# Interface mutations in a minibinder against a Prochlorococcus pollen allergen

The target was a Prochlorococcus protein annotated as a pollen allergen, or possibly one domain of it: MKIFSNLFYFYLSFLLFILNFASYSYAIGNVEWVLLKENDDGKEWLDKGSIKPLPNGEISVLTKFFKNPTNSDDDGELSLYVMRINCNEKKFKDTSINGIPQFNSKWQTSNNDELIDVVIENSCSEFINNG

The starting design was an 84-residue minibinder: SPLINKIVKFIKKLLGLTDEEAEDLERRLEKASSKEEMAEAISNFLKGSKNPKAQDMYSEWATAARDPENAELLLELYIKKVNQ

A model of the two together, with the target as the first chain:
Amino acid sequence: MKIFSNLFYFYLSFLLFILNFASYSYAIGNVEWVLLKENDDGKEWLDKGSIKPLPNGEISVLTKFFKNPTNSDDDGELSLYVMRINCNEKKFKDTSINGIPQFNSKWQTSNNDELIDVVIENSCSEFINNG
Amino acid sequence: SPLINKIVKFIKKLLGLTDEEAEDLERRLEKASSKEEMAEAISNFLKGSKNPKAQDMYSEWATAARDPENAELLLELYIKKVNQ
């Protein structure tokens, strides 16, 4: 009774497939800041390499906002945001502001904010096109 | 140093660290000789922490720390916040 090569090869192939699949992970890419838009409020950048897929059609992205000076004593203000975006619903929430976790943030729409709109559009397009 | 103490106090309050955890963070920061090394010290502390909020913060911090320039910017923004 010699039940051997076929079962052994199937088992080995399945094991190798599992090991290769377990090695796969969605890695965040290299940092690539892209200026998306500027208006009277400020300038909005997206780090295209930060786009990370999440469950349920969501993504996480790193953005940078420079707030324009409001008077002569103001040099402007730079802020870093990590945003979680639902690309299907076009909703977002800030999960981190300047490295400070926002544990109680809530899902919201852009409410016609041009800079938020371009973040959602560009990050979701990158996810769909490269996903 | 006064800066390190402010950073440790801020993170301790934010994450609810124990005294032992705060002392570990302080020791890591005291070894750092640059803003980049301080950012790395914070990242490594968060990565190794069993605190669930620290793990959430690590995910955000690690994203920024991929590039040393981002890590330095993040630390500078942290310093401004704790000095307010």
């Amino acid at each position: 009774m010699k039940i051997f090569s076929n079962l052994f090869y199937f088992y080995l192939s399945f094991l190798l497939f599992i090991l290769n699949f377990a090695s796969y992970s969605y890695a965040i890419g290299n940092v690539e800041w892209v200026l998306l838009k500027e208006n009277d409020d400020g300038k909005e950048w997206l780090d295209k390499g930060s786009i990370k897929p999440l469950p349920n059609g969501e993504i996480s992205v790193l953005t940078k906002f420079f707030k324009n000076p409001t008077n002569s004593d103001d040099d402007g203000e730079l802020s870093l945001y990590v945003m979680r975006i639902n690309c299907n619903e076009k909703k977002f929430k800030d999960t981190s502001i300047n490295g400070i976790p926002q544990f109680n943030s809530k899902w919201q729409t852009s409410n016609n904010d041009e800079l938020i709109d371009v973040v959602i559009e560009n990050s979701c397009s990158e996810f769909i096109n490269n996903g | 140093s006064p800066l390190i103490n402010k950073i440790v106090k801020f993170i301790k309050k934010l994450l609810g660290l124990t005294d032992e955890e705060a002392e570990d963070l302080e020791r890591r920061l005291e070894k750092a000789s640059s803003k980049e090394e301080m950012a790395e010290a914070i990242s490594n502390f968060l990565k190794g922490s069993k605190n669930p909020k620290a793990q959430d913060m690590y995910s955000e911090w690690a994203t920024a720390a991929r590039d040393p320039e981002n890590a330095e910017l993040l630390l500078e923004l942290y310093i401004k916040k704790v000095n307010q």

The site lay across target strands bearing Trp33, Asp47, Leu62, Glu77, Leu78, Leu80, Val82, Thr95 and Ser96. It also took in helical Gly49 and Ser50 and two loop segments, Ile28 to Val31 and Asn98 to Phe103. The binder approached mainly through helices 4 and 5 and their connecting loop, with support from helix 1.

All structures and binding outcomes were computer predictions rather than measurements. Each step tested a binder mutation against the baseline, the best design up to that point.

## K53Q

Lys53, in helix 4, rested against target Phe103. Replacing it with glutamine was predicted to leave binding about the same, and the starting design remained the baseline. Gln53 met the same ring, suggesting that this contact did not need a positive charge.

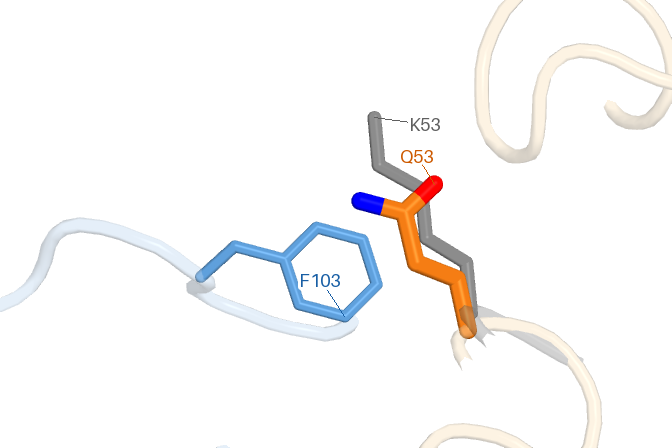
K53Q beside target Phe103, with the old side chain in gray, the new one in orange and target residues in blue. These views use one predicted model apiece and draw its polar contacts as dashes; some don't hold up in repeat predictions, and the text doesn't count them.

## F10Y

Phe10, in helix 1, touched target Ile100. A tyrosine here was expected neither to help nor to hurt, and was not kept. Tyr10 still reached Ile100, although binder Leu14 no longer did, and the added hydroxyl apparently found no partner.

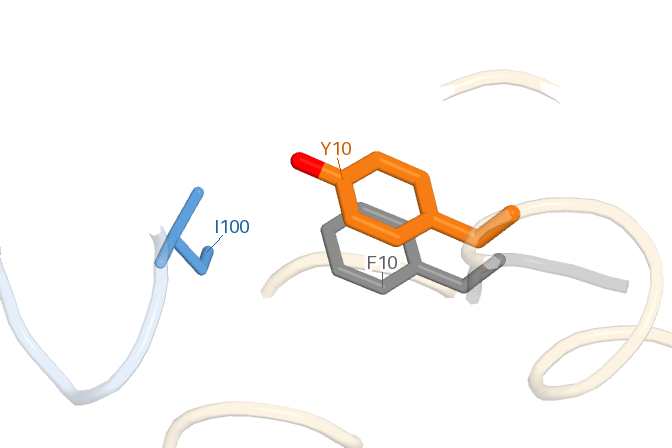
F10Y shown with target Ile100.

## E60V

Glu60, in helix 4, lay against target Val82, Thr95 and Ser96 and hydrogen-bonded to Thr95. With valine in its place, predicted binding hardly moved, so glutamate stayed. Val60 contacted target Val82, Ser96 and Gly99, and its nonpolar packing may have offset the missing hydrogen bond.

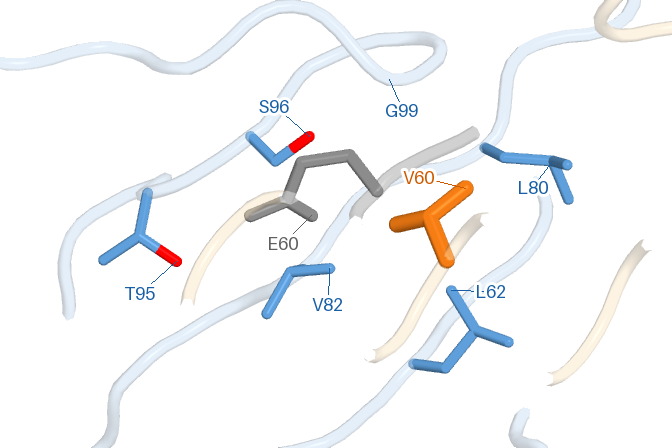
E60V among target Val82, Thr95, Ser96 and Gly99.

## Y78V

Tyr78, in helix 5, leaned on the target loop at Gly99 and Ile100. Its mutation to valine was predicted to boost binding and entered the baseline. Val78 made no lasting contact with the target, so new interactions did not explain the gain. Removing the bulky ring may have let the helix settle more comfortably beside the loop.

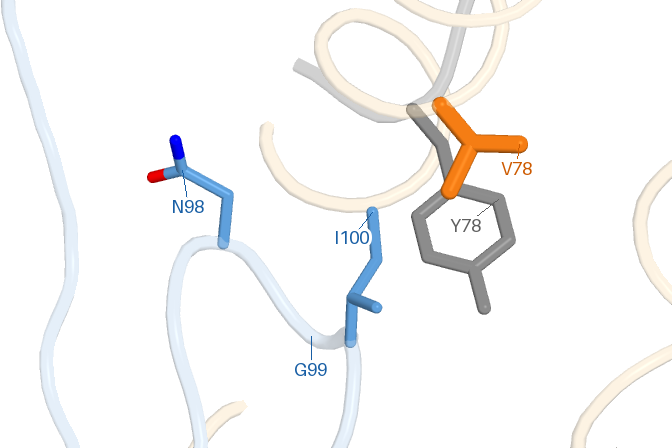
Y78V next to target Asn98, Gly99 and Ile100.

## D56F

Asp56, in helix 4, sat against target Phe103. The phenylalanine variant was expected to be a stronger binder, and the mutation was carried forward with Y78V. Phe56 engaged target Pro101 as well as Phe103, while binder Glu60 gained hydrogen bonds to target Ser96. An aromatic side chain probably suited these nonpolar rings better than a carboxylate, which is costly to withdraw from water.

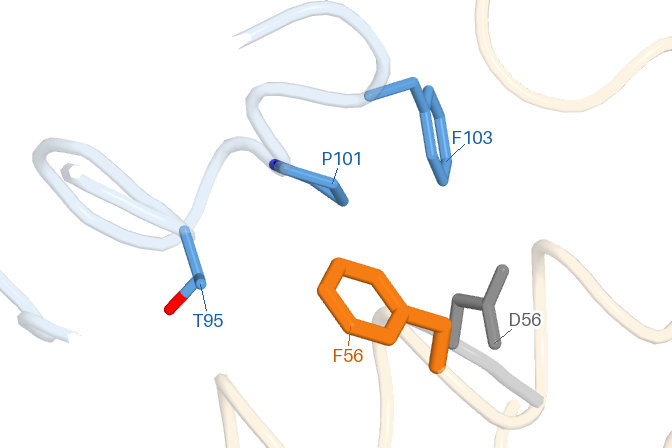
D56F with target Thr95, Pro101 and Phe103.

## R66Q

Arg66, in the binder's loop, contacted target Ile28, Val31 and Ser50, hydrogen-bonded to the backbone of Gly29, Asn30 and Gly49, and formed a salt bridge with Asp47. Substituting glutamine made little difference to predicted binding, and arginine was retained. Gln66 only grazed target Val31, Gly49 and Ser50. The contacts did not explain why losing so extensive a network cost so little.

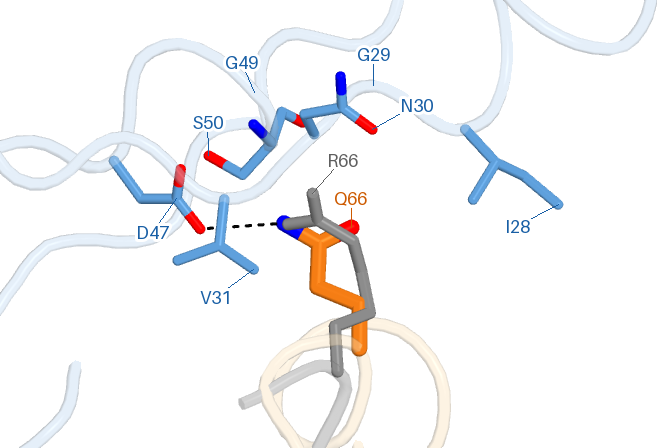
R66Q near target Ile28 to Val31, Asp47, Gly49 and Ser50.

## D19E

Asp19, in helix 2, lay away from the interface. Lengthening it to glutamate was predicted to be neutral, and the baseline stood. Glu19 likewise stayed clear of the target, which probably accounted for the result.

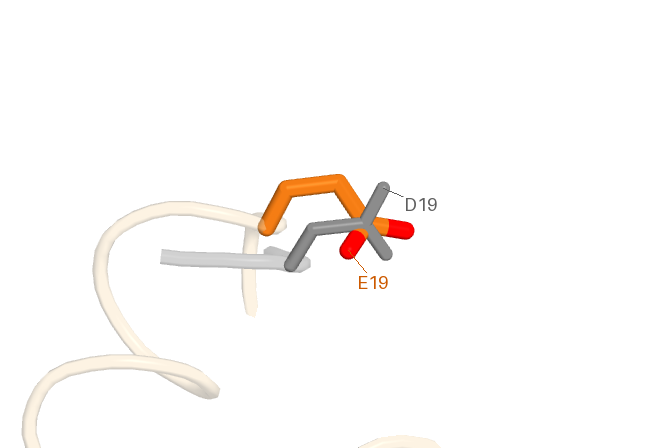
D19E, with no target residue near enough to be drawn.

## L74F

Leu74, in helix 5, was nestled against target Leu80 and Asn98. Phenylalanine at this position was predicted to diminish binding and was rejected. Phe74 touched target Asn98 and Gly99 but not Leu80, and binder Trp61, Arg66 and Lys81 also lost interactions. The rigid ring seemed to fit poorly and to disturb the surrounding interface.

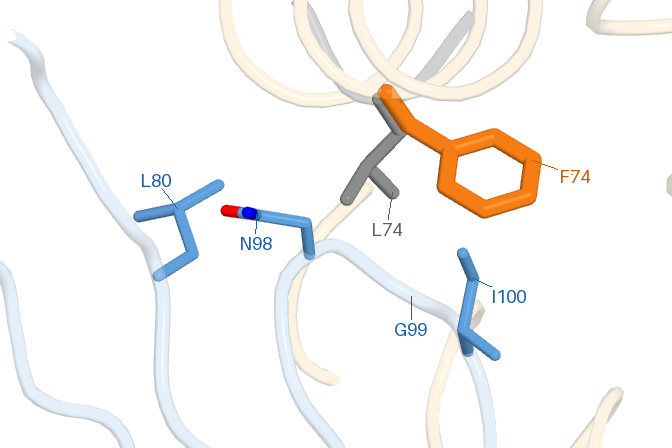
L74F amid target Leu80, Asn98, Gly99 and Ile100.

## K80G

Lys80, in helix 5, formed a salt bridge with target Glu77. Reducing it to glycine was expected to hurt, so lysine remained. Gly80 could not reach the target, and a new hydrogen bond from binder Ser59 to target Lys52 evidently did not compensate. Both the lost charge pair and glycine's tendency to destabilize helices may have contributed.

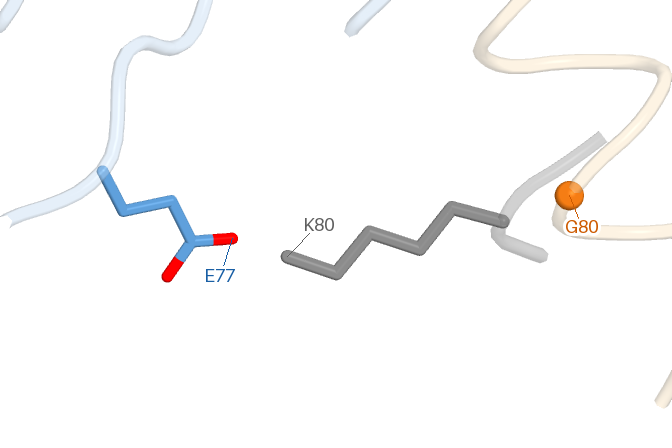
K80G opposite target Glu77.

## L73W

Leu73, in helix 5, lay across target Leu78 and Leu80. The design with tryptophan here was expected to be a weaker binder and was set aside. Trp73 touched both leucines and also target Ser79, but binder Leu74 parted from target Leu80. The large indole may have propped the helix away from the strand.

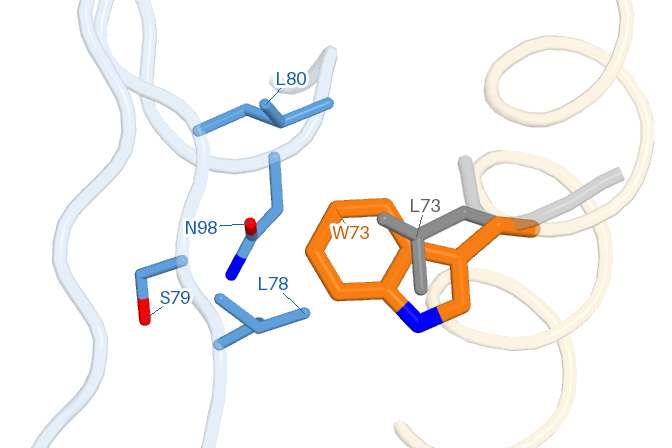
L73W with target Leu78, Ser79, Leu80 and Asn98.

## S59E

Ser59, in helix 4, had no consistent partner on the target. Mutation to glutamate left predicted binding essentially unchanged and was not adopted. Glu59 brushed target Lys52, presumably too loosely to form a useful salt bridge.

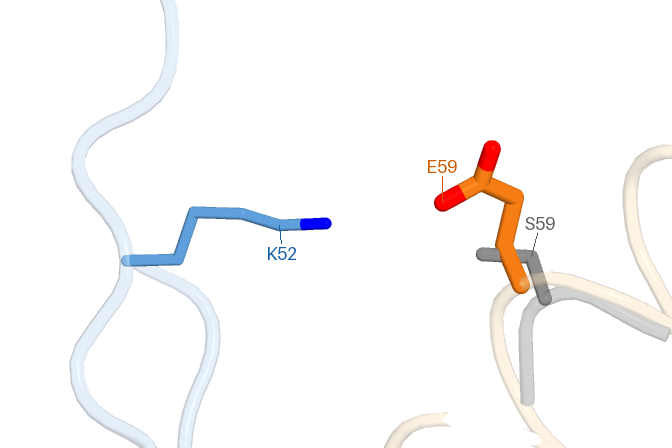
S59E near target Lys52.

## D67S

Asp67, in the binder's loop, touched target Val31 and hydrogen-bonded to Trp33. Changing it to serine was predicted to boost binding greatly, and D67S joined Y78V and D56F in the baseline. Ser67 only skimmed Val31, and binder Arg66 lost its hydrogen bond to target Gly49, so the contacts did not account for the gain. One possibility was relief from an unfavorable negative charge beside nonpolar Val31 and in the vicinity of target Asp47.

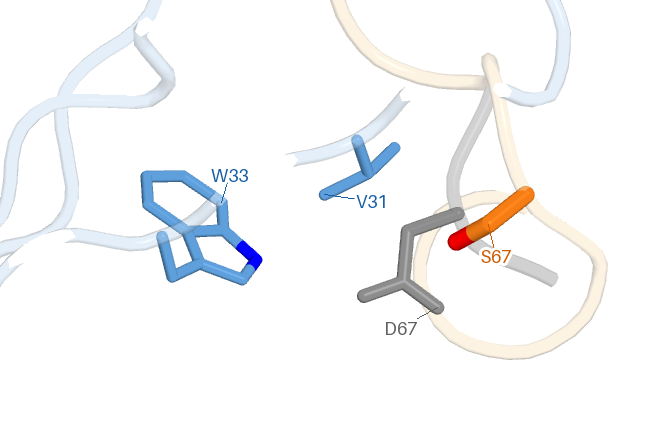
D67S beside target Val31 and Trp33.

## S59E in the Ser67 background

In the updated baseline, binder Ser59 lightly touched target Lys52, and this step tested glutamate again. Once more it was expected neither to help nor to hurt, and serine stayed. Glu59 made equally marginal contact with Lys52, suggesting that merely placing opposite charges near each other was not enough.

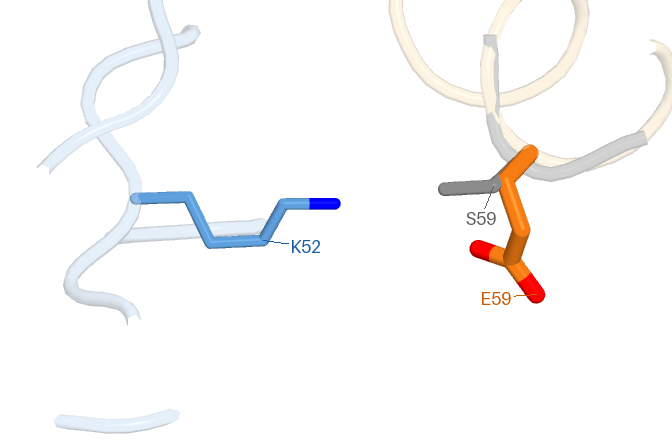
S59E in the Ser67 background, with target Lys52.

## T63Y

Thr63, in helix 4, abutted target Val82. The tyrosine variant was predicted to bind about as well as the baseline and did not replace it. Tyr63 kept Val82 and extended to target Ile28, Ser50, Lys52, Ser60 and Val61, hydrogen-bonding to the backbone of Ser50, Ser60 and Val61. The cost of burying polar groups may have cancelled the benefit of this wider footprint.

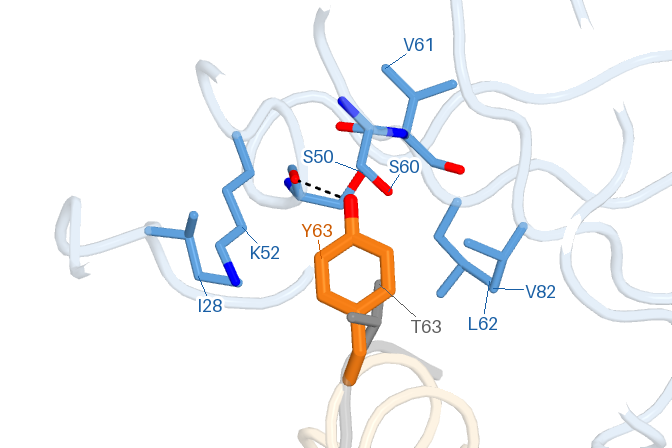
T63Y among target Ile28, Ser50, Lys52, Ser60, Val61 and Val82.

## L14Y

Leu14, in helix 1, met target Ile100, Pro101 and Phe103. No appreciable change in binding was predicted with tyrosine, so leucine was kept. Tyr14 preserved those contacts and added a hydrogen bond to the Pro101 backbone, while binder Lys81 lost touch with Ile100. These effects may have balanced out.

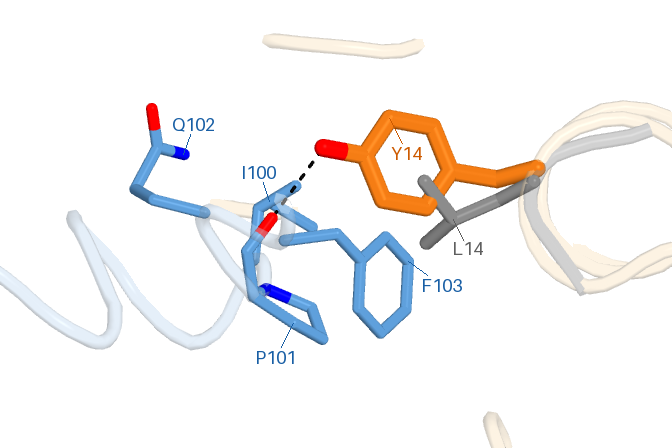
L14Y along target Ile100, Pro101, Gln102 and Phe103.

## L73E

This step put glutamate in place of binder Leu73, which still covered target Leu78 and Leu80. The mutation was predicted to diminish binding sharply and was discarded. Glu73 scarcely reached Leu78. Further along helix 5, Leu74 traded target Leu80 for Gly99, Lys80 lost its salt bridge, and Lys81 left target Ile100. A charge facing the hydrophobic patch probably unseated this stretch of helix.

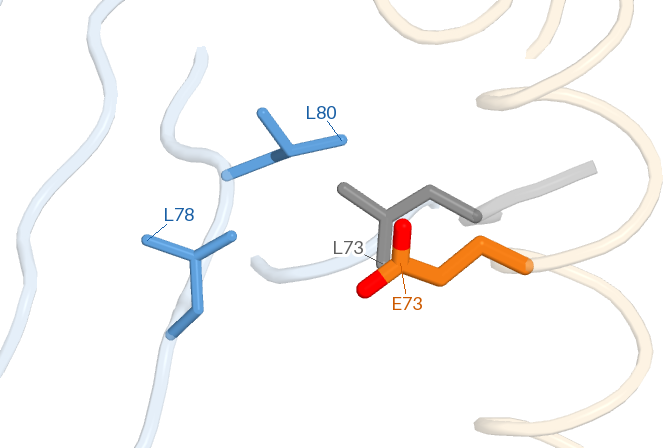
L73E facing target Leu78 and Leu80.

## A64I

Ala64, in helix 4, made only glancing contact with target Leu62. Isoleucine here was expected to help and became part of the baseline. Ile64 packed against target Val82, and its branched side chain probably filled space that alanine had left open. Elsewhere, binder Phe56 reached target Thr95, binder Asn70 met target Val31, and binder Trp61 hydrogen-bonded to the backbone of target Gly99. Binder Leu74 lost target Leu80 and Asn98, suggesting a wider readjustment.

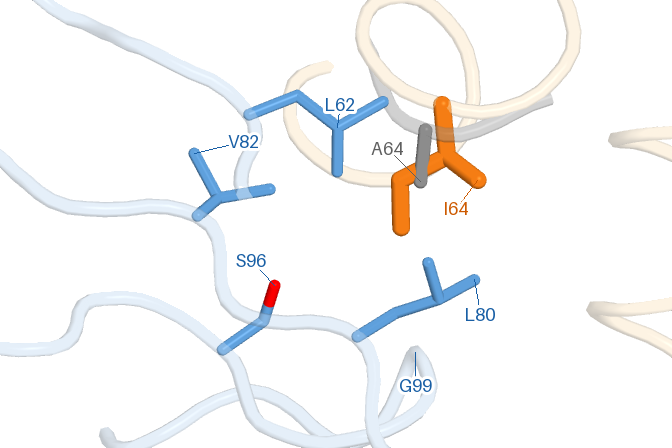
A64I with target Leu62, Leu80, Val82, Ser96 and Gly99.

## Y78V, D56F, D67S and A64I together

The best design carried these four mutations and was expected to be a far stronger binder than the starting design. Its interface was modelled with confidence.

Its sequence was: SPLINKIVKFIKKLLGLTDEEAEDLERRLEKASSKEEMAEAISNFLKGSKNPKAQFMYSEWATIARSPENAELLLELVIKKVNQ

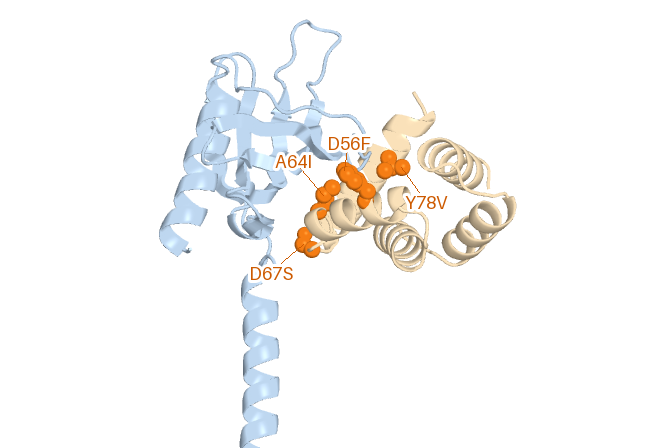
The final complex, with the target in pale blue, the binder in pale orange and the side chains from D56F, A64I, D67S and Y78V as orange spheres.

## What the target wanted from a binder

The predictions favored hydrophobic side chains sized to the target's nonpolar patches. On the binder, this meant phenylalanine at 56 against target Pro101 and Phe103, isoleucine at 64 against target Val82, and leucine at 73 across target Leu78 and Leu80. They also favored lysine over glycine at 80, opposite target Glu77, valine over tyrosine at 78, and especially neutral serine over aspartate at 67.

Binder Phe10, Leu14, Lys53, Glu60, Thr63 and Arg66 lined the interface but tolerated the substitutions tried, while Met57, Trp61, Asn70, Leu77 and Lys81 made contacts that went untested. The predictions disfavored large aromatic rings at binder positions 73 and 74 and acidic side chains at 56, 67 and 73. Additional contacts or hydrogen bonds did not reliably improve predicted binding, which appeared to depend more on matching size and polarity to the target surface.